The target was a bacterial lysozyme inhibitor LprI-like N-terminal domain-containing protein.

Target sequence: MKCYPALLLLLATTAAQAGDDCNEPTTQAAMNICAMQDYARADAALNAAYKKLVSTLDKAQLGRLKTAQRAWIGFRDAQCDYEAGAYEGGSIAPLIHSGCLSTLTEQRTKALTALLDMP

Starting minibinder sequence: MLSREEMDRLLASGNFENIVYILEENVKALGSLSKSQFADLFRYIGEKLGIPLNSPSFEKIIKAALRRVGVSSEDTKEIAAEVQSA

Folding the sequences together gives this model.
């Protein structure tokens, strides 16, 4: 019998302590990992806000929101490719890319959350 | 002491280790840098890299580079805040 639950919980608390990995990074590799973790958290927050907004919508409005979200994803990806492209071949490029993704995703989450307050 | 021309050449590739080297050489040449001198140096670095000074990515660069050269955690926070308030 596999004893994964206790080990997985310890790994989950270690992942919750991922702030220690990103708390005092000193290398490019550590900064890149930290920035990817920041984006993963921002993406999760966006998905939660999106699901909450979806739950309030009729079919017509859901269709419009899906179209807007798809267009926004296209914008996010294109913008962050552009920003990171300024540093193509440089070790900071992945850091810039992940930072761009995080920033735009946080801004989108605020925008979707504000829509929840609309009549 | 690195000249502006030498720093520009080092920064052109967008490599973090060159940023650390620039800090190390400035500290070596002057013996130490004040918090304000570090902040001025990072404003120059950010300008040459074309990175917005208040961006989360540049904050990570500032802090990691300062830690590499042995700046305390408290001074690191203060320097980053000074750079990013401009």
């Amino acid at each position: 019998m596999k004893c994964y639950p206790a080990l997985l919980l310890l790994l989950a608390t270690t992942a919750a302590q991922a702030g220690d990995d990103c708390n005092e990074p000193t290398t490019q590799a550590a900064m890149n990992i930290c920035a990817m973790q920041d984006y993963a958290r921002a993406d999760a927050a966006l998905n939660a806000a999106y699901k909450k907004l979806v739950s309030t919508l009729d079919k017509a409005q859901l269709g419009r929101l899906k179209t807007a979200q798809r267009a926004w994803i296209g914008f996010r990806d294109a913008q962050c490719d552009y920003e990171a492209g300024a540093y193509e071949g440089g070790s900071i490029a992945p850091l810039i890319h992940s930072g761009c993704l995080s920033t735009l995703t946080e801004q989108r989450t605020k925008a979707l959350t504000a829509l929840l307050d609309m009549p | 002491m690195l000249s502006r021309e030498e720093m520009d050449r080092l920064l052109a590739s967008g490599n973090f280790e060159n940023i650390v080297y620039i800090l190390e050489e400035n500290v070596k040449a002057l013996g130490s840098l004040s918090k304000s001198q570090f902040a001025d140096l990072f404003r120059y670095i950010g300008e040459k890299l074309g990175i917005p000074l208040n961006s989360p990515s540049f904050e990570k660069i500032i802090k990691a580079a300062l830690r590499r050269v042995g700046v305390s955690s408290e001074d690191t926070k203060e320097i980053a805040a000074e750079v990013q308030s401009a």

All structures and effects on binding were computed, not measured, and may be mistaken.

## Variant 1: P56K

P56K, in binder helix 4, was predicted to improve binding. Proline had only grazed target Thr103, whereas lysine lay against target Ser102 and formed a salt bridge with Glu106. A long, positive side chain probably suited this acidic site, and the variant became the parent.

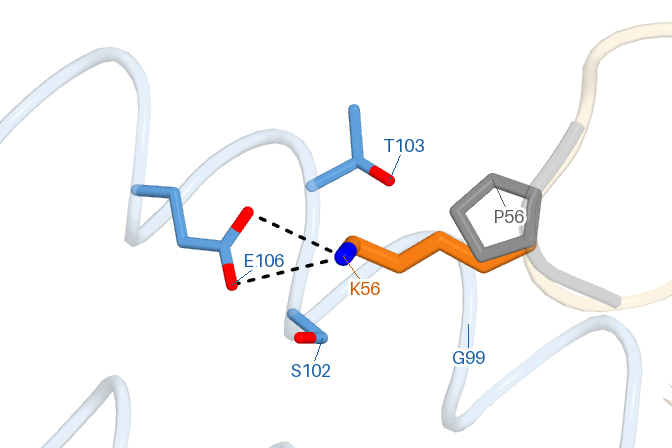
P56K near target Ser102, Thr103 and Glu106, with the old side chain gray, the new one orange and target residues blue. The close-ups each come from a single predicted structure, whose polar contacts are dashed; the text follows the consensus of the predictions, so the two can differ.

## Variant 2: K56Q

K56Q came out behind in the prediction. Glutamine hydrogen-bonded to target Glu106 but lacked lysine's salt bridge and its contact with Ser102, suggesting that a neutral polar group was an incomplete substitute. Lys56 was retained.

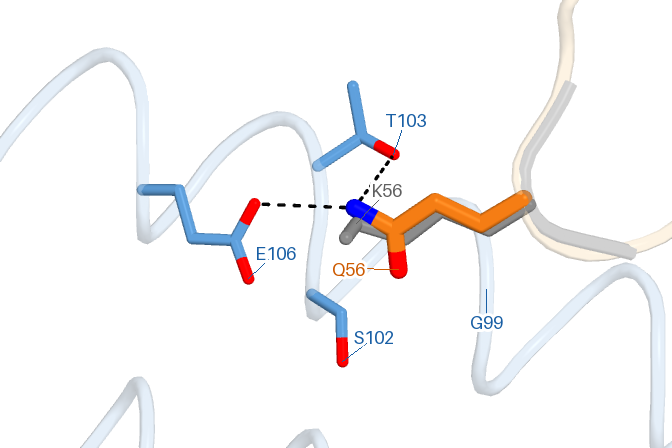
K56Q beside target Ser102 and Glu106.

## Variant 3: I61L

The helix 4 swap I61L underperformed in silico. Leucine kept isoleucine's contact with target Leu95 and also reached Met31. Binder Arg67, however, traded its contacts with target Pro25 and Thr26 for a salt bridge with Glu24. The different branching may have shifted the helix, though the contacts gave no clear cause. The swap was dropped.

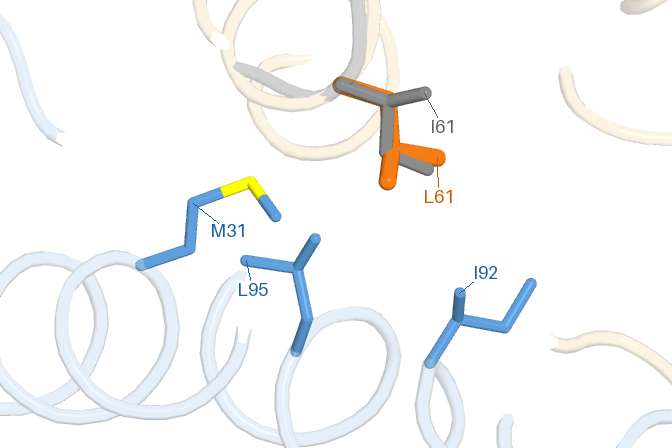
I61L with target Met31, Ile92 and Leu95.

## Variant 4: N15D and D40S

Together, N15D and D40S were computed to be strongly unfavorable. Binder loop residue Asn15 had only brushed target Ser91 in this comparison, and aspartate hydrogen-bonded to that residue's backbone. Position 40, in helix 3, had no persistent target contact before or after. These contacts did not explain the decline, and neither swap was kept.

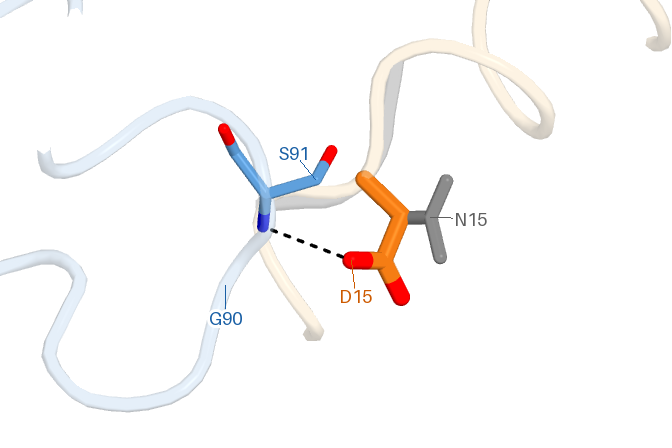
N15D near target Gly90 and Ser91, with the old binder superimposed on the new pose.

## Variant 5: F16Y and S73I

F16Y with S73I left predicted binding essentially unchanged. In binder helix 2, Tyr16 preserved phenylalanine's contacts with target Thr27, Gln28, Met31 and Ser91, and added packing and a hydrogen bond at Thr26. In helix 5, Ile73 rested on target Glu24, which serine had scarcely reached. Binder Arg67 again exchanged its Pro25 and Thr26 contacts for a Glu24 salt bridge, so gains and losses may have cancelled. The parent stood.

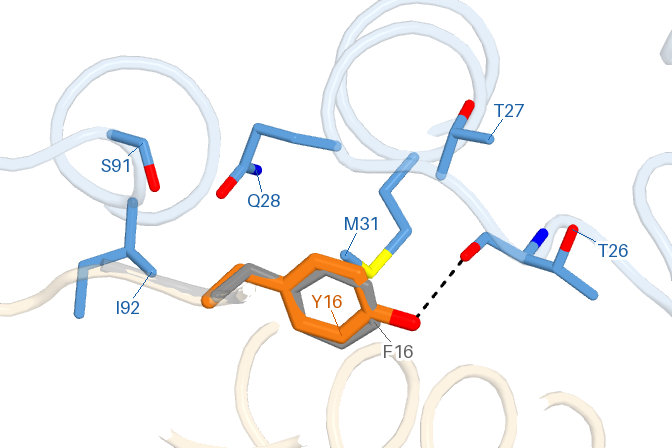
F16Y among target Thr26, Thr27, Gln28, Met31 and Ser91.

## Variant 6: F16W and A64V

The combination of F16W and A64V was predicted to impair binding severely. No reliable bound arrangement emerged, so the new contacts were unknown. Binder Phe16 and Ala64, the latter in helix 4, had both touched target Met31. Enlarging them may have crowded that patch, but their effects could not be separated. Both swaps were discarded.

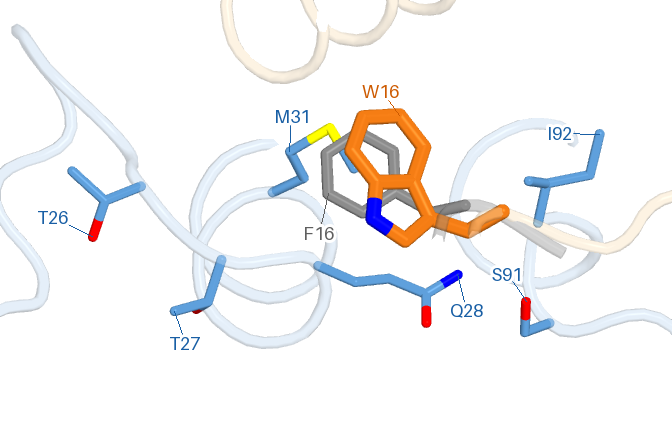
F16W with target Thr27, Gln28, Met31 and Ser91.

## Variant 7: G14K

G14K outperformed the parent in silico. The backbone of this binder loop position still hydrogen-bonded to the backbones of target Ser91 and Ile92, and the new side chain lay against Tyr87 and Ile92. Lysine's hydrocarbon stem probably covered nonpolar surface that glycine left open. Binder Arg67 also gained packing against target Pro25. This variant became the parent.

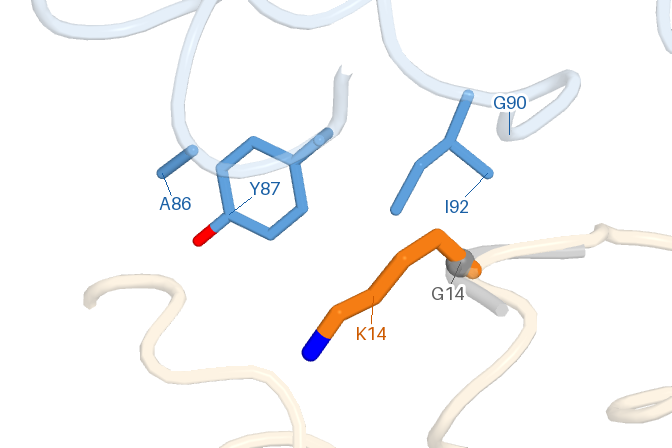
G14K next to target Tyr87 and Ile92.

## Variant 8: R68V

R68V, in helix 4, was computed to be unfavorable. Valine still touched target Thr26 but could not reproduce arginine's hydrogen bond to its backbone, and binder Arg67 lost its packing against target Pro25. The site appeared to favor a long hydrogen-bond donor, and Arg68 stayed.

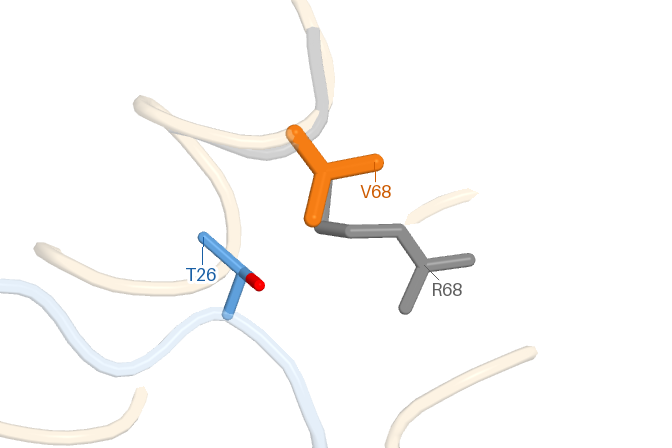
R68V at target Thr26.

## Variant 9: A64S and R67E

With A64S and R67E, the design fell far behind in the prediction, and its placement on the target became uncertain. Binder Ala64 had contacted target Thr26 and Met31, while Arg67 had lain along Glu24, Pro25 and Thr26. Repulsion between the new glutamate and target Glu24 was plausible, as was a poor fit of polar serine against Met31. Neither was tested alone, and the pair was dropped.

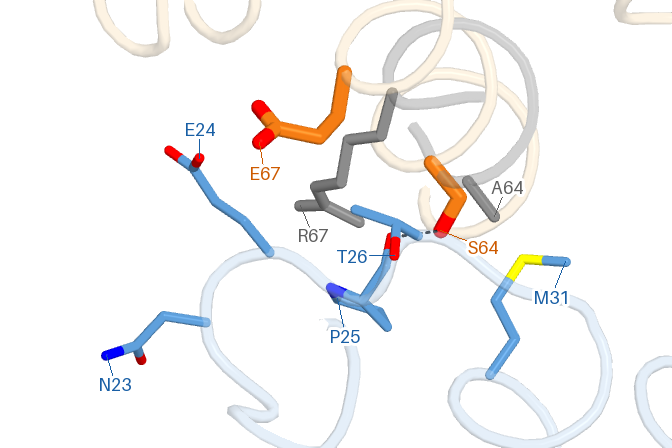
R67E and A64S near target Glu24, Pro25, Thr26 and Met31.

## Variant 10: R43Y and K60Y

R43Y combined with K60Y was predicted to improve binding. Position 43, in binder helix 3, made no lasting target contact with either side chain. In helix 4, Tyr60 retained lysine's packing against target Met31, Cys34, Ala35 and Leu95 and extended it to Pro25. Hydrogen bonds to target Asp38 and the Cys34 backbone replaced the Asp38 salt bridge. Binder Arg67 moved from target Pro25 and Thr26 into a salt bridge with Glu24.

An aromatic ring with a polar tip seemed well matched to this largely nonpolar patch bordered by an acid, although K60Y was never isolated. Both swaps entered the parent.

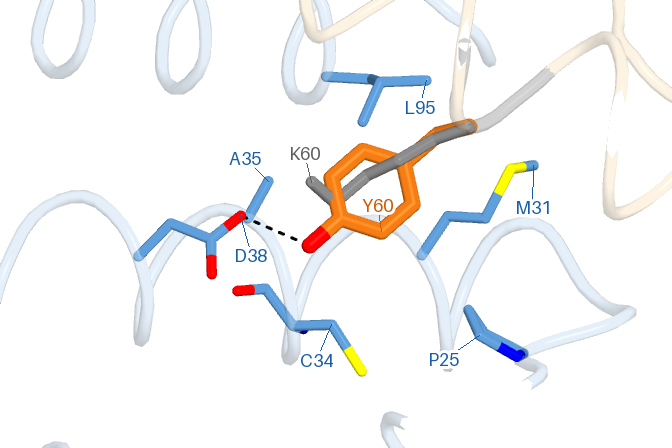
K60Y among target Pro25, Met31, Cys34, Ala35, Asp38 and Leu95.

## Variant 11: N15E and I61K

N15E and I61K together underperformed by a wide margin in silico, yielding no dependable model of the complex. In the parent, binder Asn15 hydrogen-bonded to the backbone of target Ser91, and Ile61 sat against Leu95. Burying a charge beside that leucine could have been costly, but the glutamate may also have contributed. The parent was kept.

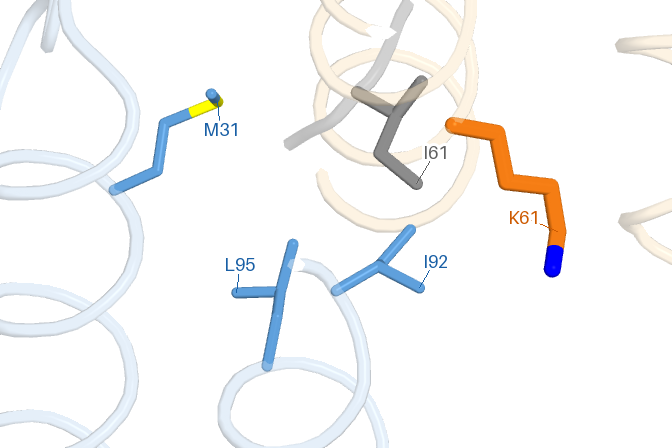
I61K facing target Met31, Ile92 and Leu95.

## Variant 12: R67L

R67L was computed to be roughly neutral. Leucine gave up the salt bridge with target Glu24, but still packed against that residue and also reached Thr26. Either the added packing compensated or the salt bridge had contributed little. Arg67 remained in the parent.

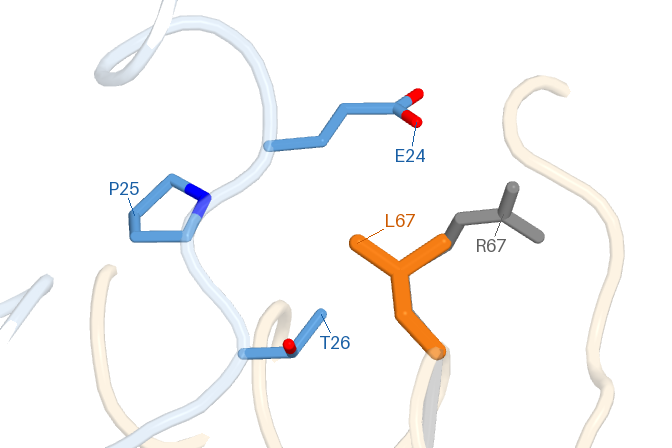
R67L alongside target Glu24, Pro25 and Thr26.

## Variant 13: K14W

K14W was predicted to impair binding. Tryptophan kept contact with target Ile92 and gained packing and a hydrogen bond at Gln28, but lost Tyr87 and the backbone pairing with Ser91 and Ile92. Binder Asn15 and Phe16 also lost their hydrogen bonds to target Ser91, and binder Ile51 parted from target Tyr87. The bulky ring probably displaced the binder loop, so Lys14 was retained.

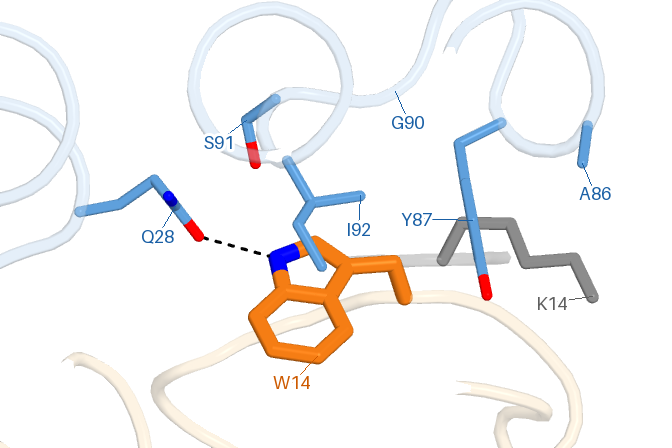
K14W with target Gln28, Tyr87, Ser91 and Ile92.

## Variant 14: S57P and R68A

The helix 4 pair S57P and R68A came out behind in the prediction. Proline kept serine's packing against target Leu95 and Ile96 and added Gly99, but could not donate the hydrogen bond to the Leu95 backbone. Ala68 lost arginine's hold on target Thr26. Binder Lys56 and Arg67 also stopped packing against target Ser102 and Glu24, respectively. Either missing hydrogen bond might have mattered, and neither swap was carried forward.

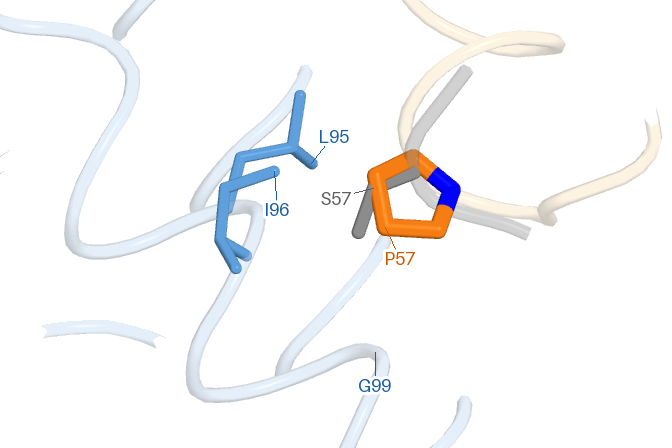
S57P against target Leu95, Ile96 and Gly99.

## Variant 15: A64I

A64I alone was computed to be highly unfavorable. Isoleucine kept alanine's contacts with target Thr26 and Met31 and added Pro25. Meanwhile, binder Tyr60 lost target Pro25, and binder Ser73 lost a hydrogen bond to target Glu24. The larger side chain may have wedged into a tight space at its neighbors' expense. Ala64 stayed.

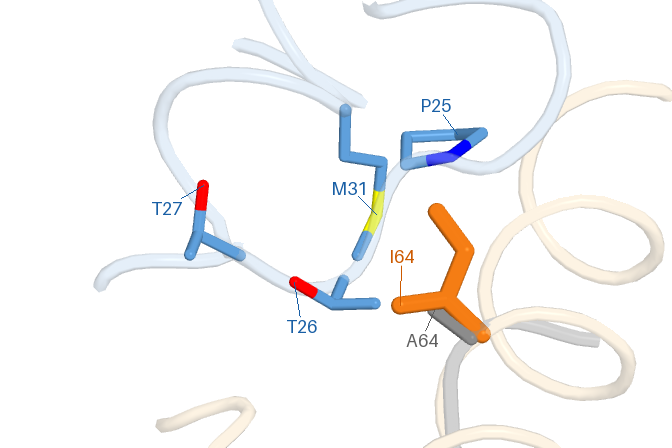
A64I beside target Pro25, Thr26 and Met31.

## Variant 16: K56E and A64G

K56E with A64G was predicted to impair binding sharply. Glu56 lost lysine's salt bridge and brought a negative charge close to target Asp38 and Glu106. Gly64 only skimmed target Pro25 and Met31, lacking alanine's packing against Thr26 and Met31. Repulsion and lost packing were both plausible causes, and the parent was unchanged.

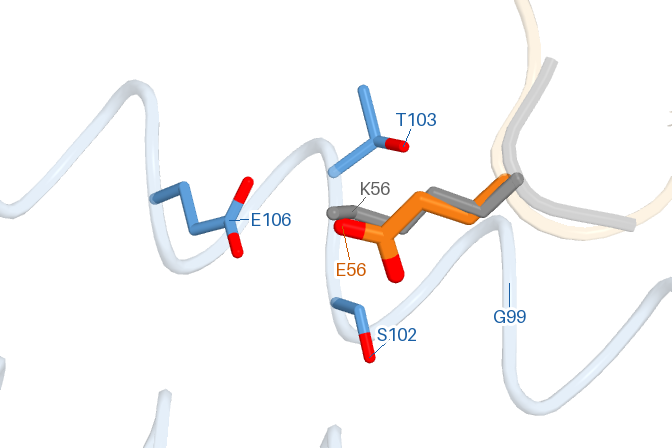
K56E near target Ser102, Thr103 and Glu106.

## Final design and target preferences

Variant 10, carrying G14K, R43Y, P56K and K60Y, was the best overall. It came out far ahead of the starting design in the prediction, with a confidently modelled interface.

Final sequence: MLSREEMDRLLASKNFENIVYILEENVKALGSLSKSQFADLFYYIGEKLGIPLNSKSFEYIIKAALRRVGVSSEDTKEIAAEVQSA

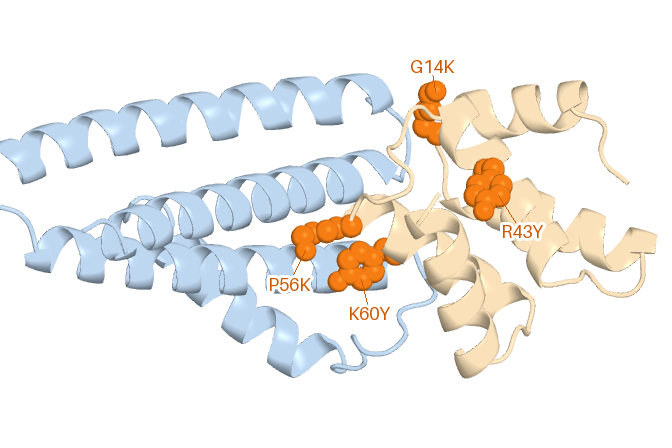
The final complex, with the target pale blue, the binder pale orange and side chains that differ from the start as orange spheres.

The predictions favored a close fit of binder helix 4 against the target surface around Met31 and Leu95. This meant isoleucine at 61, alanine at 64 and probably tyrosine at 60, with its hydroxyl reaching target Asp38. Every variant that altered Ala64 fared far worse, although only isoleucine was tested alone.

Around this core, they favored a positive side chain at binder position 56 facing target Glu106, and hydrogen-bond donors at 68 and possibly 57 for the backbones of target Thr26 and Leu95. Position 67 accepted arginine or leucine. At 14, slender lysine covered target Tyr87 and Ile92 while preserving the backbone pairing. The neighboring binder residues Asn15 and Phe16 held target Ser91, with the Phe16 ring on Thr27 and Met31, and binder residues 49 to 51 engaged target Tyr87.

The predictions argued against bulky rings at binder position 14 and larger side chains at 64. Less certainly, because these swaps came in pairs, they disfavored acids at 15, 56 and 67, lysine at 61 and tryptophan at 16. Added contacts tended not to help when they cost existing backbone hydrogen bonds or a neighbor's packing.